# Designing a minibinder against Spirochaeta thermophila ferredoxin

The target was ferredoxin from Spirochaeta thermophila, possibly one domain of the full protein.

Target sequence: MLLTCELDHVHLQQEVDPLMDLHSFLKSELRVTAVKGSCGSGYCGRCGVLIDDVFSLACMVPLFSVQQRRILTIVGFSSTPDYVDLEKGFHAEKVFPCGHCAPSRILLGHSLLVYAEHHQMDPRGIREHVAQFPCTCITPEEYTRGLVKALRFRQRRYGHY

Starting binder sequence: SEKKKELEFLLKELEKQEKRFKKSIKEELKEHPEMRFFLEQQKEFMMKRFKEFREEILEELKQ

Predicted structure:
């Protein structure tokens, strides 16, 4: 299969096995080491990416499913203003996820902010949608506080007084 | 033809992969209910993509 997609702001065109999982492709073929996790079954939550702004576990995503889609790892996402909103929110609330789960928590956090914004959700409602990662480096309450703060930075960037 | 055999093999392997995905996501939802919001979204996305790709393979086999 000739895979055509955008990965971390770069157009990619490559012959691939359409049934190969995205995690293996990123790590083994493209050597993107910023994508974490090794469980292969989705339970660790550490292999997170964005596919058209939707958080996905790369180990559960076959390559045929990302044909003509936009993929962001933490590398590609870290160069965006949306990343800065999350970083500022986490820093302001002293939310420090560990190095193994931080990429996925940041990317999932972005997906939750977009979801909250699209549904005009009260920021307090974010707590109900926060997934608890298996990692215990931060609590759901800490993560939520960081996300609510990040949402405020995001809203200010879009010109709200 | 060789292309027909490749498509039939791909269809068979796609069915195996879909079965593994359904089992894996079911187990993850049971073991990690705290990830339910995310896992349900991924399940919905992937089930749609399996269906669409299977239909593409079947349509190509008709030719």
């Amino acid at each position: 299969m000739l895979l055509t997609c955008e990965l971390d702001h770069v157009h990619l065109q490559q012959e691939v096995d359409p049934l190969m999982d995205l995690h293996s492709f990123l790590k083994s073929e493209l050597r993107v080491t910023a994508v974490k996790g090794s469980c292969g079954s989705g339970y660790c939550g550490r292999c997170g990416v964005l596919i058209d702004d939707v958080f996905s576990l790369a180990c559960m995503v076959p390559l045929f499913s990302v044909q003509q889609r936009r993929i962001l790892t933490i590398v590609g996402f870290s160069s965006t203003p949306d990343y800065v909103d999350l970083e500022k929110g986490f820093h302001a609330e002293k939310v420090f996820p560990c190095g193994h789960c931080a990429p996925s928590r940041i990317l999932l956090g972005h997906s939750l902010l977009v979801y909250a914004e699209h549904h005009q959700m009260d920021p307090r409602g974010i707590r109900e949608h926060v997934a608890q990662f298996p990692c215990t480096c931060i609590t759901p309450e800490e993560y939520t506080r960081g996300l609510v703060k990040a949402l405020r930075f995001r809203q200010r960037r879009y010109g709200h007084y | 033809s060789e292309k027909k055999k490749e498509l039939e093999f791909l269809l068979k392997e796609l069915e195996k992969q879909e079965k593994r995905f359904k089992k894996s996501i079911k187990e993850e939802l049971k073991e990690h209910p705290e990830m339910r919001f995310f896992l349900e979204q991924q399940k919905e996305f992937m089930m749609k993509r399996f269906k669409e790709f299977r239909e593409e393979i079947l349509e190509e086999l008709k030719q």

All the structures and binding outcomes described here were predicted by computation, and none was measured.

1. The first mutant changed leucine 14 to phenylalanine in the binder's first helix and phenylalanine 53 to leucine in its second. The starting design, as incumbent, could not be placed reliably on the target, so neither old residue had an assignable partner. The pair was predicted to impair binding and was dropped. The mutant's placement was just as uncertain, leaving no contacts to explain the loss.

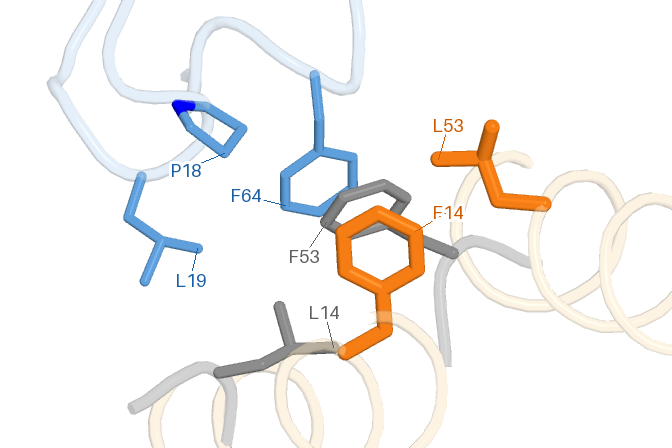
Leucine 14 to phenylalanine and phenylalanine 53 to leucine near target Pro18, Leu19 and Phe64, with old side chains in gray, new ones in orange and target residues in blue. Each close-up shows one of several predicted models, with close polar atoms joined by dashes; the text goes by what most predictions agree on, which may be fewer bonds.

2. Serine 24 to leucine, in the first helix, was combined with phenylalanine 53 to methionine, again with no known contacts for the old residues. This mutant came out behind in the prediction and also lacked a dependable binding mode. Both mutants so far had removed the ring at position 53, which suggested that it mattered, although each carried another substitution.

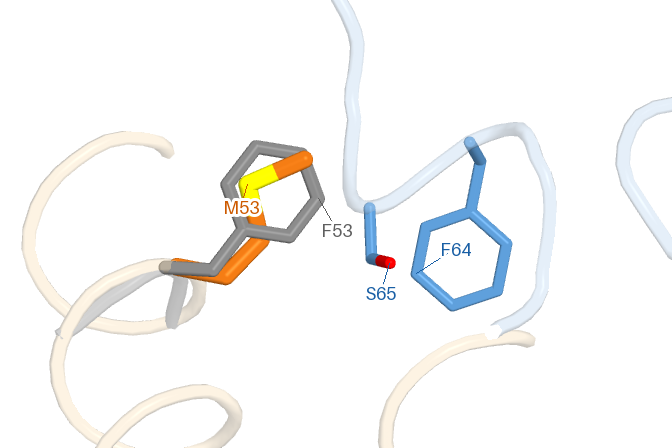
Phenylalanine 53 to methionine near target Phe64 and Ser65, with the old binder superimposed on the new pose.

3. Two hydrophobic residues of the first helix, neither with a defined partner, received hydroxyl groups: phenylalanine 21 to tyrosine and isoleucine 25 to threonine. Predicted binding stayed about the same, and the incumbent remained. In the mutant, Tyr21 lay against the target's Met60 and Thr25 grazed it, but these contacts brought no evident advantage.

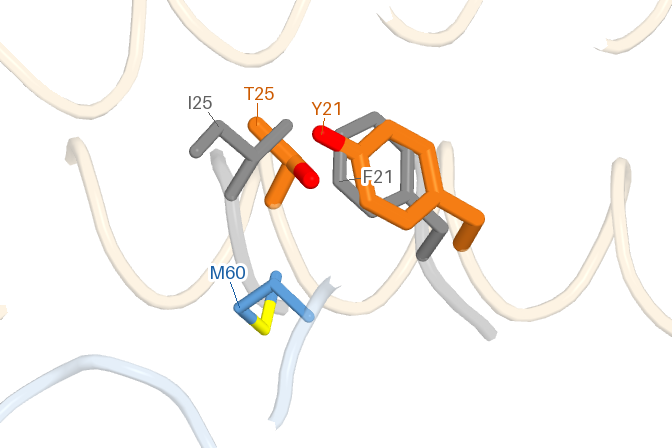
Phenylalanine 21 to tyrosine and isoleucine 25 to threonine beside target Met60.

4. Phenylalanine 50 to isoleucine replaced a second-helix ring, whose contacts were unknown, with a branched aliphatic side chain. No real change in affinity was expected, and the substitution was not kept. The binder still had no settled position on the target.

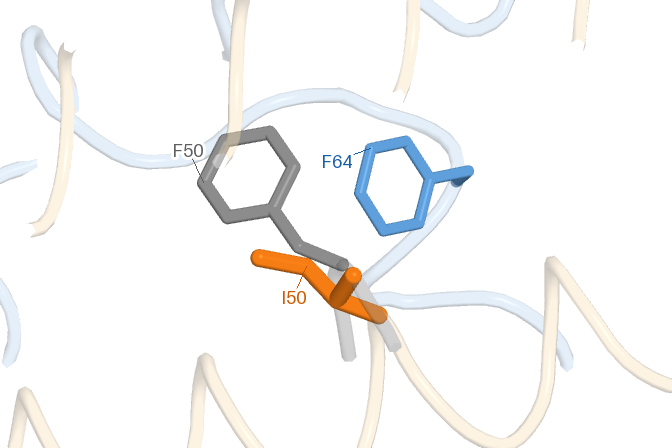
Phenylalanine 50 to isoleucine near target Phe64.

5. Serine 24 to glutamate and phenylalanine 45 to histidine made each helix more polar, at positions with no established contacts. The mutant finished level with the incumbent in the prediction and was set aside. With both designs poorly placed, the tie said little about either position.

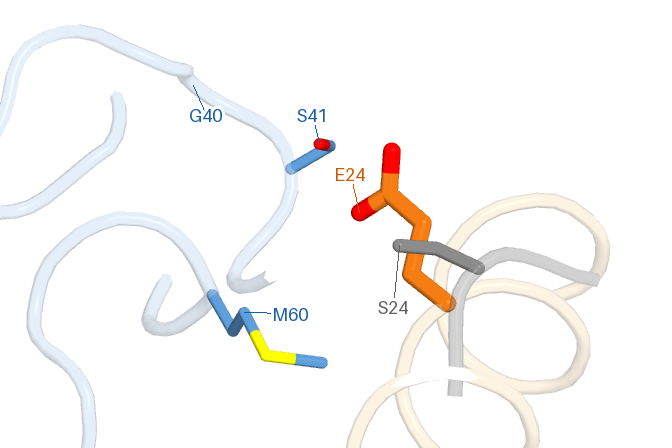
Serine 24 to glutamate near target Gly40, Ser41 and Met60.

6. Phenylalanine 50 to tyrosine added a single hydroxyl to a ring that still had no assignable partner. It was predicted to improve binding greatly, and this mutant became the incumbent. The binder now adopted a well-defined pose, with Tyr50 against Phe64 on a target helix. Two aromatic rings make a natural pair, but phenylalanine offered a ring too, and no hydrogen bond appeared to account for the hydroxyl's effect.

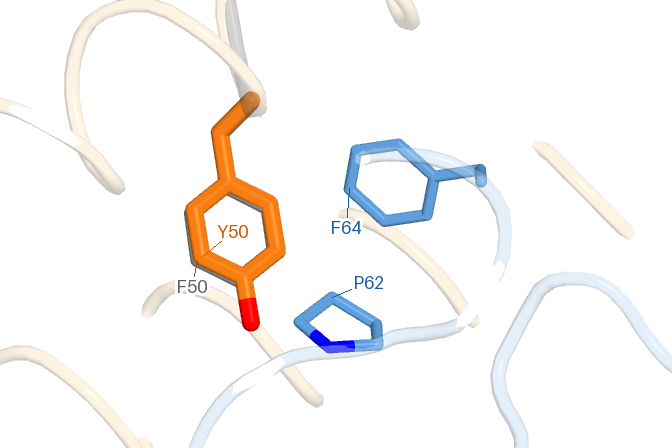
Phenylalanine 50 to tyrosine beside target Pro62 and Phe64.

7. Glutamine 17 to threonine and serine 24 to asparagine both fell in the first helix. Gln17 had rested on the target's Leu19 and hydrogen-bonded to its backbone, while Ser24 had only brushed target Ser41. The prediction hardly moved, and the incumbent stood. The shorter Thr17 lost the hydrogen bond and only just reached Leu19, Asn24 found no lasting partner, and the binder's Leu10 left target Pro18. These contacts seemed dispensable in this background.

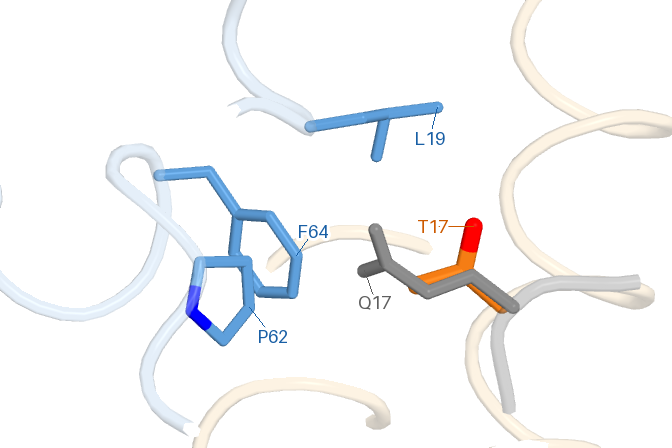
Glutamine 17 to threonine near target Leu19, Pro62 and Phe64.

8. Leucine 14 to phenylalanine and tyrosine 50 to aspartate altered two residues that met the target's Phe64 from different binder helices. Together they were expected to reduce affinity sharply and were rejected. The defined pose disappeared. A short, charged aspartate is a poor neighbor for a phenyl ring, and the bulkier Phe14 may have crowded the site, but their effects could not be separated.

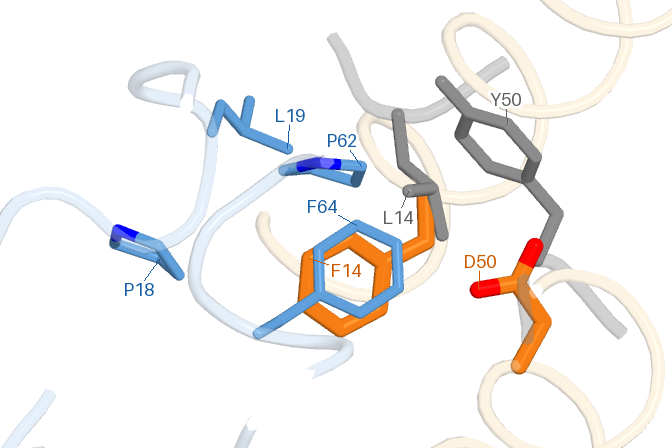
Leucine 14 to phenylalanine and tyrosine 50 to aspartate near target Pro18, Leu19, Pro62 and Phe64.

9. Tyrosine 50 to asparagine, on its own, replaced the ring touching target Phe64 with a small neutral amide. The mutant came out far behind in the prediction, and Tyr50 stayed. Once more the binder could not be placed with confidence. Losing the tyrosine was therefore enough without adding a charge, probably because a small polar group could not cover Phe64.

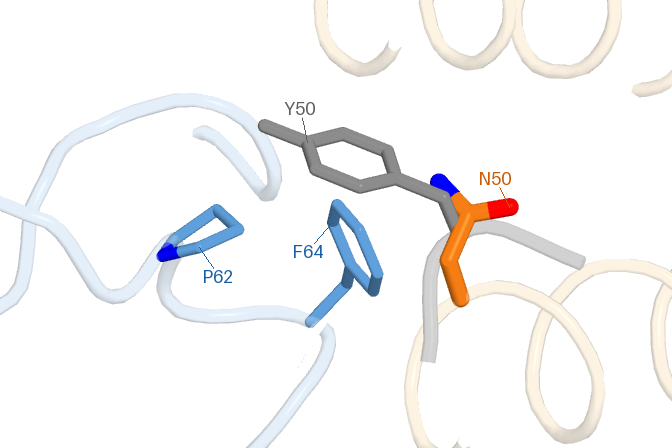
Tyrosine 50 to asparagine near target Pro62 and Phe64.

10. Glutamate 28 to leucine changed a residue late in the first helix that had leaned on Tyr43 in a target loop. This substitution was predicted to improve binding and was carried forward. Leu28 kept the Tyr43 contact and added target Gly42 and Met60, while the binder's Phe37 gained target Tyr115. The patch is largely nonpolar, so leucine could plausibly fill it without the cost of stripping water from a carboxylate.

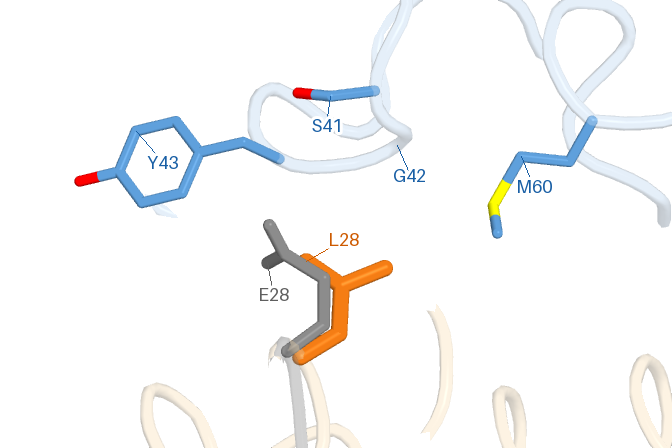
Glutamate 28 to leucine among target Ser41, Gly42, Tyr43 and Met60.

11. Phenylalanine 53 to leucine now came alone, in a design where Phe53 spanned the target's Pro18 and Phe64. A large drop in affinity was expected, so the incumbent was retained. Leu53 held on to Phe64 but lost Pro18. Elsewhere, binder Phe38 gained target Leu108 and binder Phe37 lost target Leu112. The ring's length and flat face were probably needed to bridge its two partners, consistent with the earlier leucine and methionine mutants.

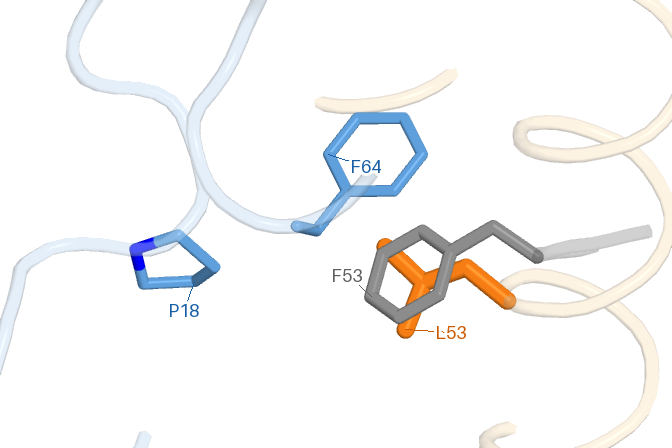
Phenylalanine 53 to leucine beside target Pro18 and Phe64.

12. Glutamine 41 to arginine and methionine 46 to leucine both lay in the second helix. Gln41 had skimmed the target's Tyr115, and Met46 had sat against target Pro62 and Ser65. The mutant came out ahead in the prediction and took over as incumbent. Arg41 made only light contact with target Val54 and Tyr115, while Leu46 moved onto target Val61. The binder's Tyr50 picked up Pro62, and its Phe38 reached target Ala131. The more compact leucine may have made room for Tyr50, though neither substitution could be credited alone.

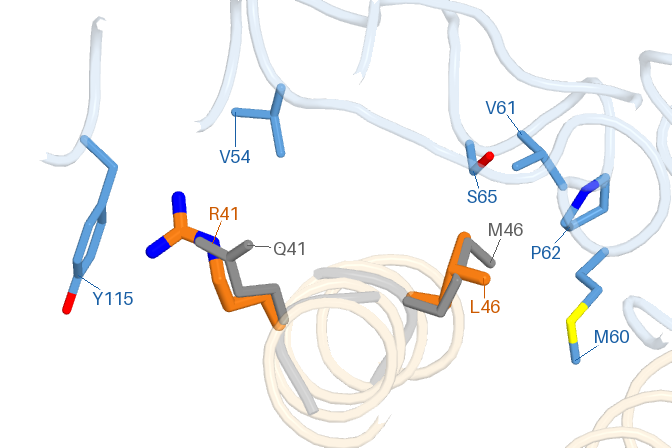
Methionine 46 to leucine and glutamine 41 to arginine near target Val54, Met60, Val61, Pro62, Ser65 and Tyr115.

13. Glutamate 6 to arginine reversed a charge near the binder's N terminus, where the side chain had no persistent target contact. Binding was predicted to be essentially unaffected, and the substitution was not adopted. Arg6 likewise stayed clear of the target, which probably explained the indifference, although binder Phe38 lost its contact with target Ala131.

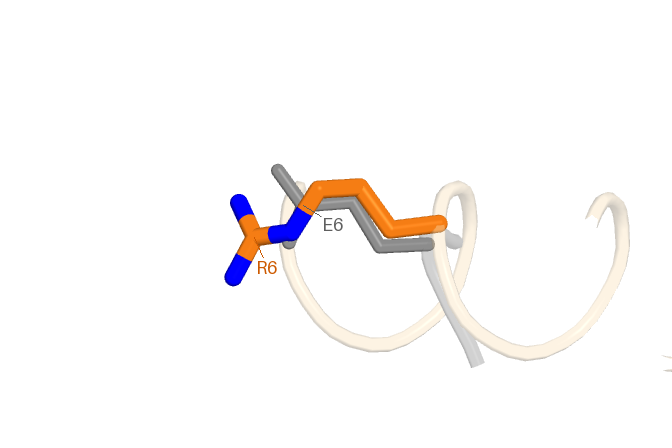
Glutamate 6 to arginine, with no target residue close enough to be drawn.

14. Phenylalanine 45 to glutamate put an acid in place of a second-helix ring that had rested on the target's Ile51 and Arg69. The prediction was a draw, leaving the incumbent in place. Glu45 gave up that packing and formed a salt bridge with Arg69. The ion pair may have roughly repaid the lost nonpolar contact.

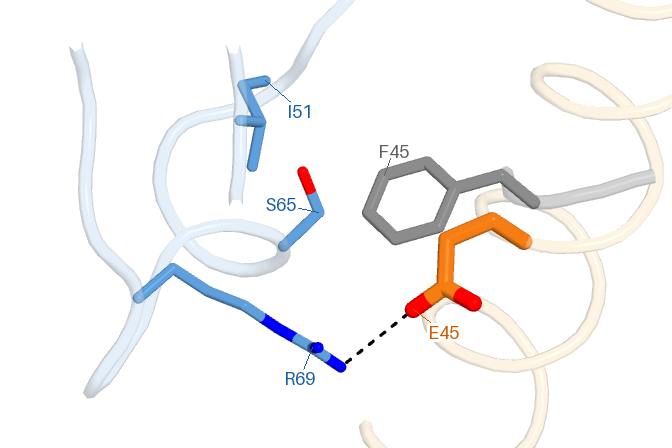
Phenylalanine 45 to glutamate near target Ile51, Ser65 and Arg69.

15. Leucine 28 to glutamate and tyrosine 50 to phenylalanine restored two starting residues. Leu28 had covered target Gly42, Tyr43 and Met60, and Tyr50 had covered target Pro62 and Phe64. The double reversion was predicted to impair binding severely and was discarded. Glu28 kept only a glancing contact with Tyr43, and Phe50 held Phe64 but not Pro62. Binder Gln42 and Phe45 also lost their packing on target Ser56 and Arg69, respectively, while binder Leu10 gained target Pro18 and binder Phe53 gained target Met1. The result agreed with the earlier single substitutions at 28 and 50, without showing how the loss divided between them.

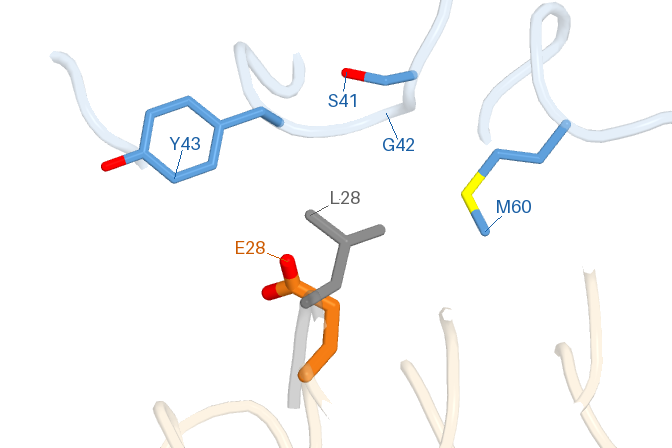
Leucine 28 to glutamate near target Ser41, Gly42, Tyr43 and Met60.

16. Leucine 10 to glutamate was paired with glutamine 42 to isoleucine. In the first helix, Leu10 had touched target Leu19; in the second, Gln42 had lain along Ser56 and Leu57 of a target strand, hydrogen-bonding to the Leu57 backbone. Expected affinity was little changed, and neither substitution was kept. Glu10 only grazed target Pro18 and Leu19, and Ile42 preserved the packing without the hydrogen bond. Binder Arg49 lost its bond to the target's Ser65 backbone, but binder Leu14 gained Leu19 and binder Leu46 gained target Met60. New nonpolar contacts may have offset the losses.

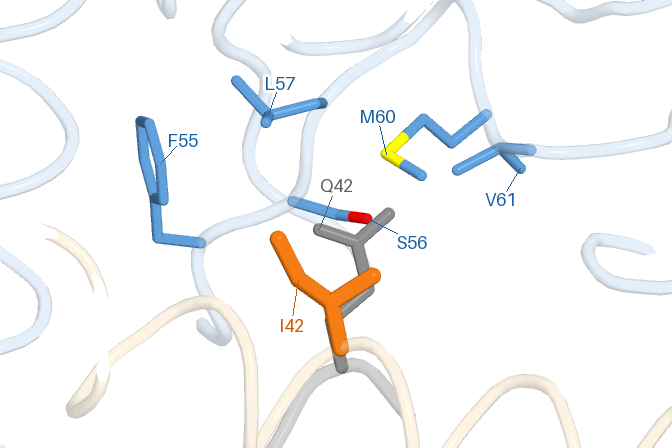
Glutamine 42 to isoleucine beside target Phe55, Ser56, Leu57, Met60 and Val61.

17. Serine 24 to arginine came with glutamate 34 to glycine, in the loop joining the binder's helices. Ser24 had been in marginal contact with target Met60, and Glu34 had lain against target Gln132. The pair was expected to enhance affinity, and the mutant became the incumbent. Arg24 reached target Ser41, resting on it and hydrogen-bonding to its backbone, while Gly34 made a main-chain hydrogen bond with the Gln132 backbone. Binder His32 gained target Pro134, although binder Phe37 and Phe38 lost target Leu112 and Ala131, respectively. Arginine's reach and glycine's conformational freedom could each have helped the binder meet these target loops, but they were not tested separately.

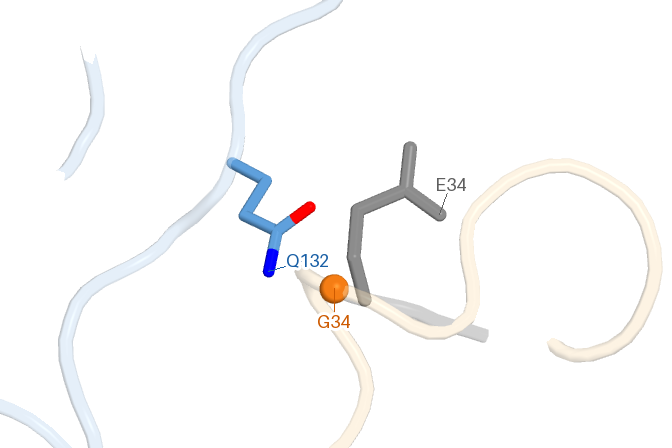
Glutamate 34 to glycine beside target Gln132.

18. Glutamine 42 to methionine removed the amide from a side chain that touched target Ser56 and bonded to the Leu57 backbone. The mutant came out neither ahead nor behind in the prediction, so Gln42 stayed. Met42 lay against Ser56, Leu57 and target Met60, while binder Phe37 regained target Leu112 and binder Arg49 met target Arg69. As with isoleucine, nonpolar contact appeared able to stand in for the hydrogen bond.

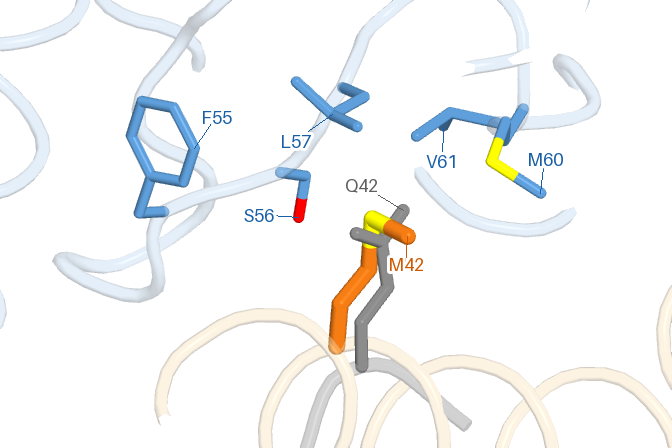
Glutamine 42 to methionine beside target Phe55, Ser56, Leu57, Met60 and Val61.

19. Glutamate 13 to aspartate shortened a first-helix side chain that had only just reached target Leu19. It was predicted neither to improve nor to impair binding appreciably, and the incumbent held. Asp13 was equally peripheral, and the added packing of binder Leu28 on target Tyr43 and binder Gln42 on target Leu57 made no evident difference.

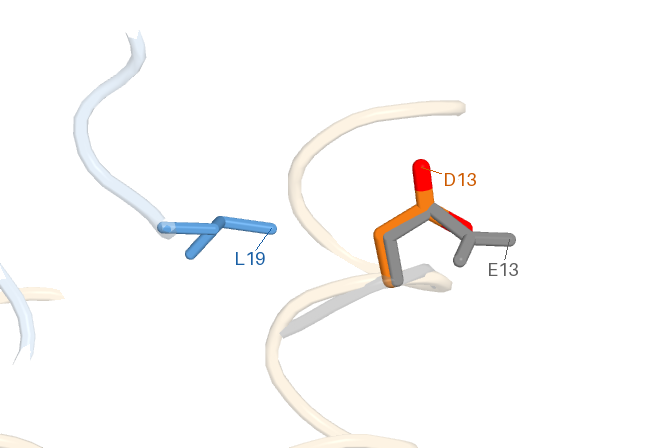
Glutamate 13 to aspartate near target Leu19.

The best design overall was mutant 17, which came out far ahead of the start in the prediction and had a confidently modelled interface. It carried serine 24 to arginine, glutamate 28 to leucine, glutamate 34 to glycine, glutamine 41 to arginine, methionine 46 to leucine and tyrosine in place of phenylalanine 50.

Final binder sequence: SEKKKELEFLLKELEKQEKRFKKRIKELLKEHPGMRFFLERQKEFLMKRYKEFREEILEELKQ

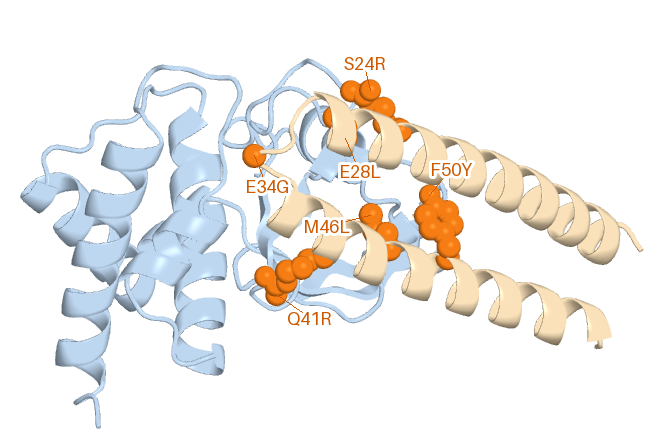
The whole final complex, with the target in pale blue, the binder in pale orange and the side chains that differ from the start as orange spheres.

Above all, the predictions favored aromatic cover for the target's Phe64: tyrosine at binder position 50, also touching Pro62, and phenylalanine at 53, bridging to Pro18. Binder Leu14 completed this cluster. Around the target's Gly42, Tyr43 and Met60, they preferred leucine to glutamate at position 28, with binder Phe21 and Ile25 also resting on Met60. The modelled interface extended through binder Phe37, on target Tyr115 and His129, and binder Phe38, on the target's Phe55–Leu57 strand and Leu108, though neither was ever substituted.

Arg41 with Leu46, and Arg24 with Gly34, were favored as binder pairs, the latter supplying hydrogen bonds to the backbone of target loops. Binder position 42 tolerated an amide or a nonpolar chain, position 45 a ring or an acid facing target Arg69, and the changes tried at 6, 10, 13 and 17 mattered little. What the predictions advised against was a small polar residue at 50, loss of the ring at 53, and a carboxylate on the nonpolar patch facing 28.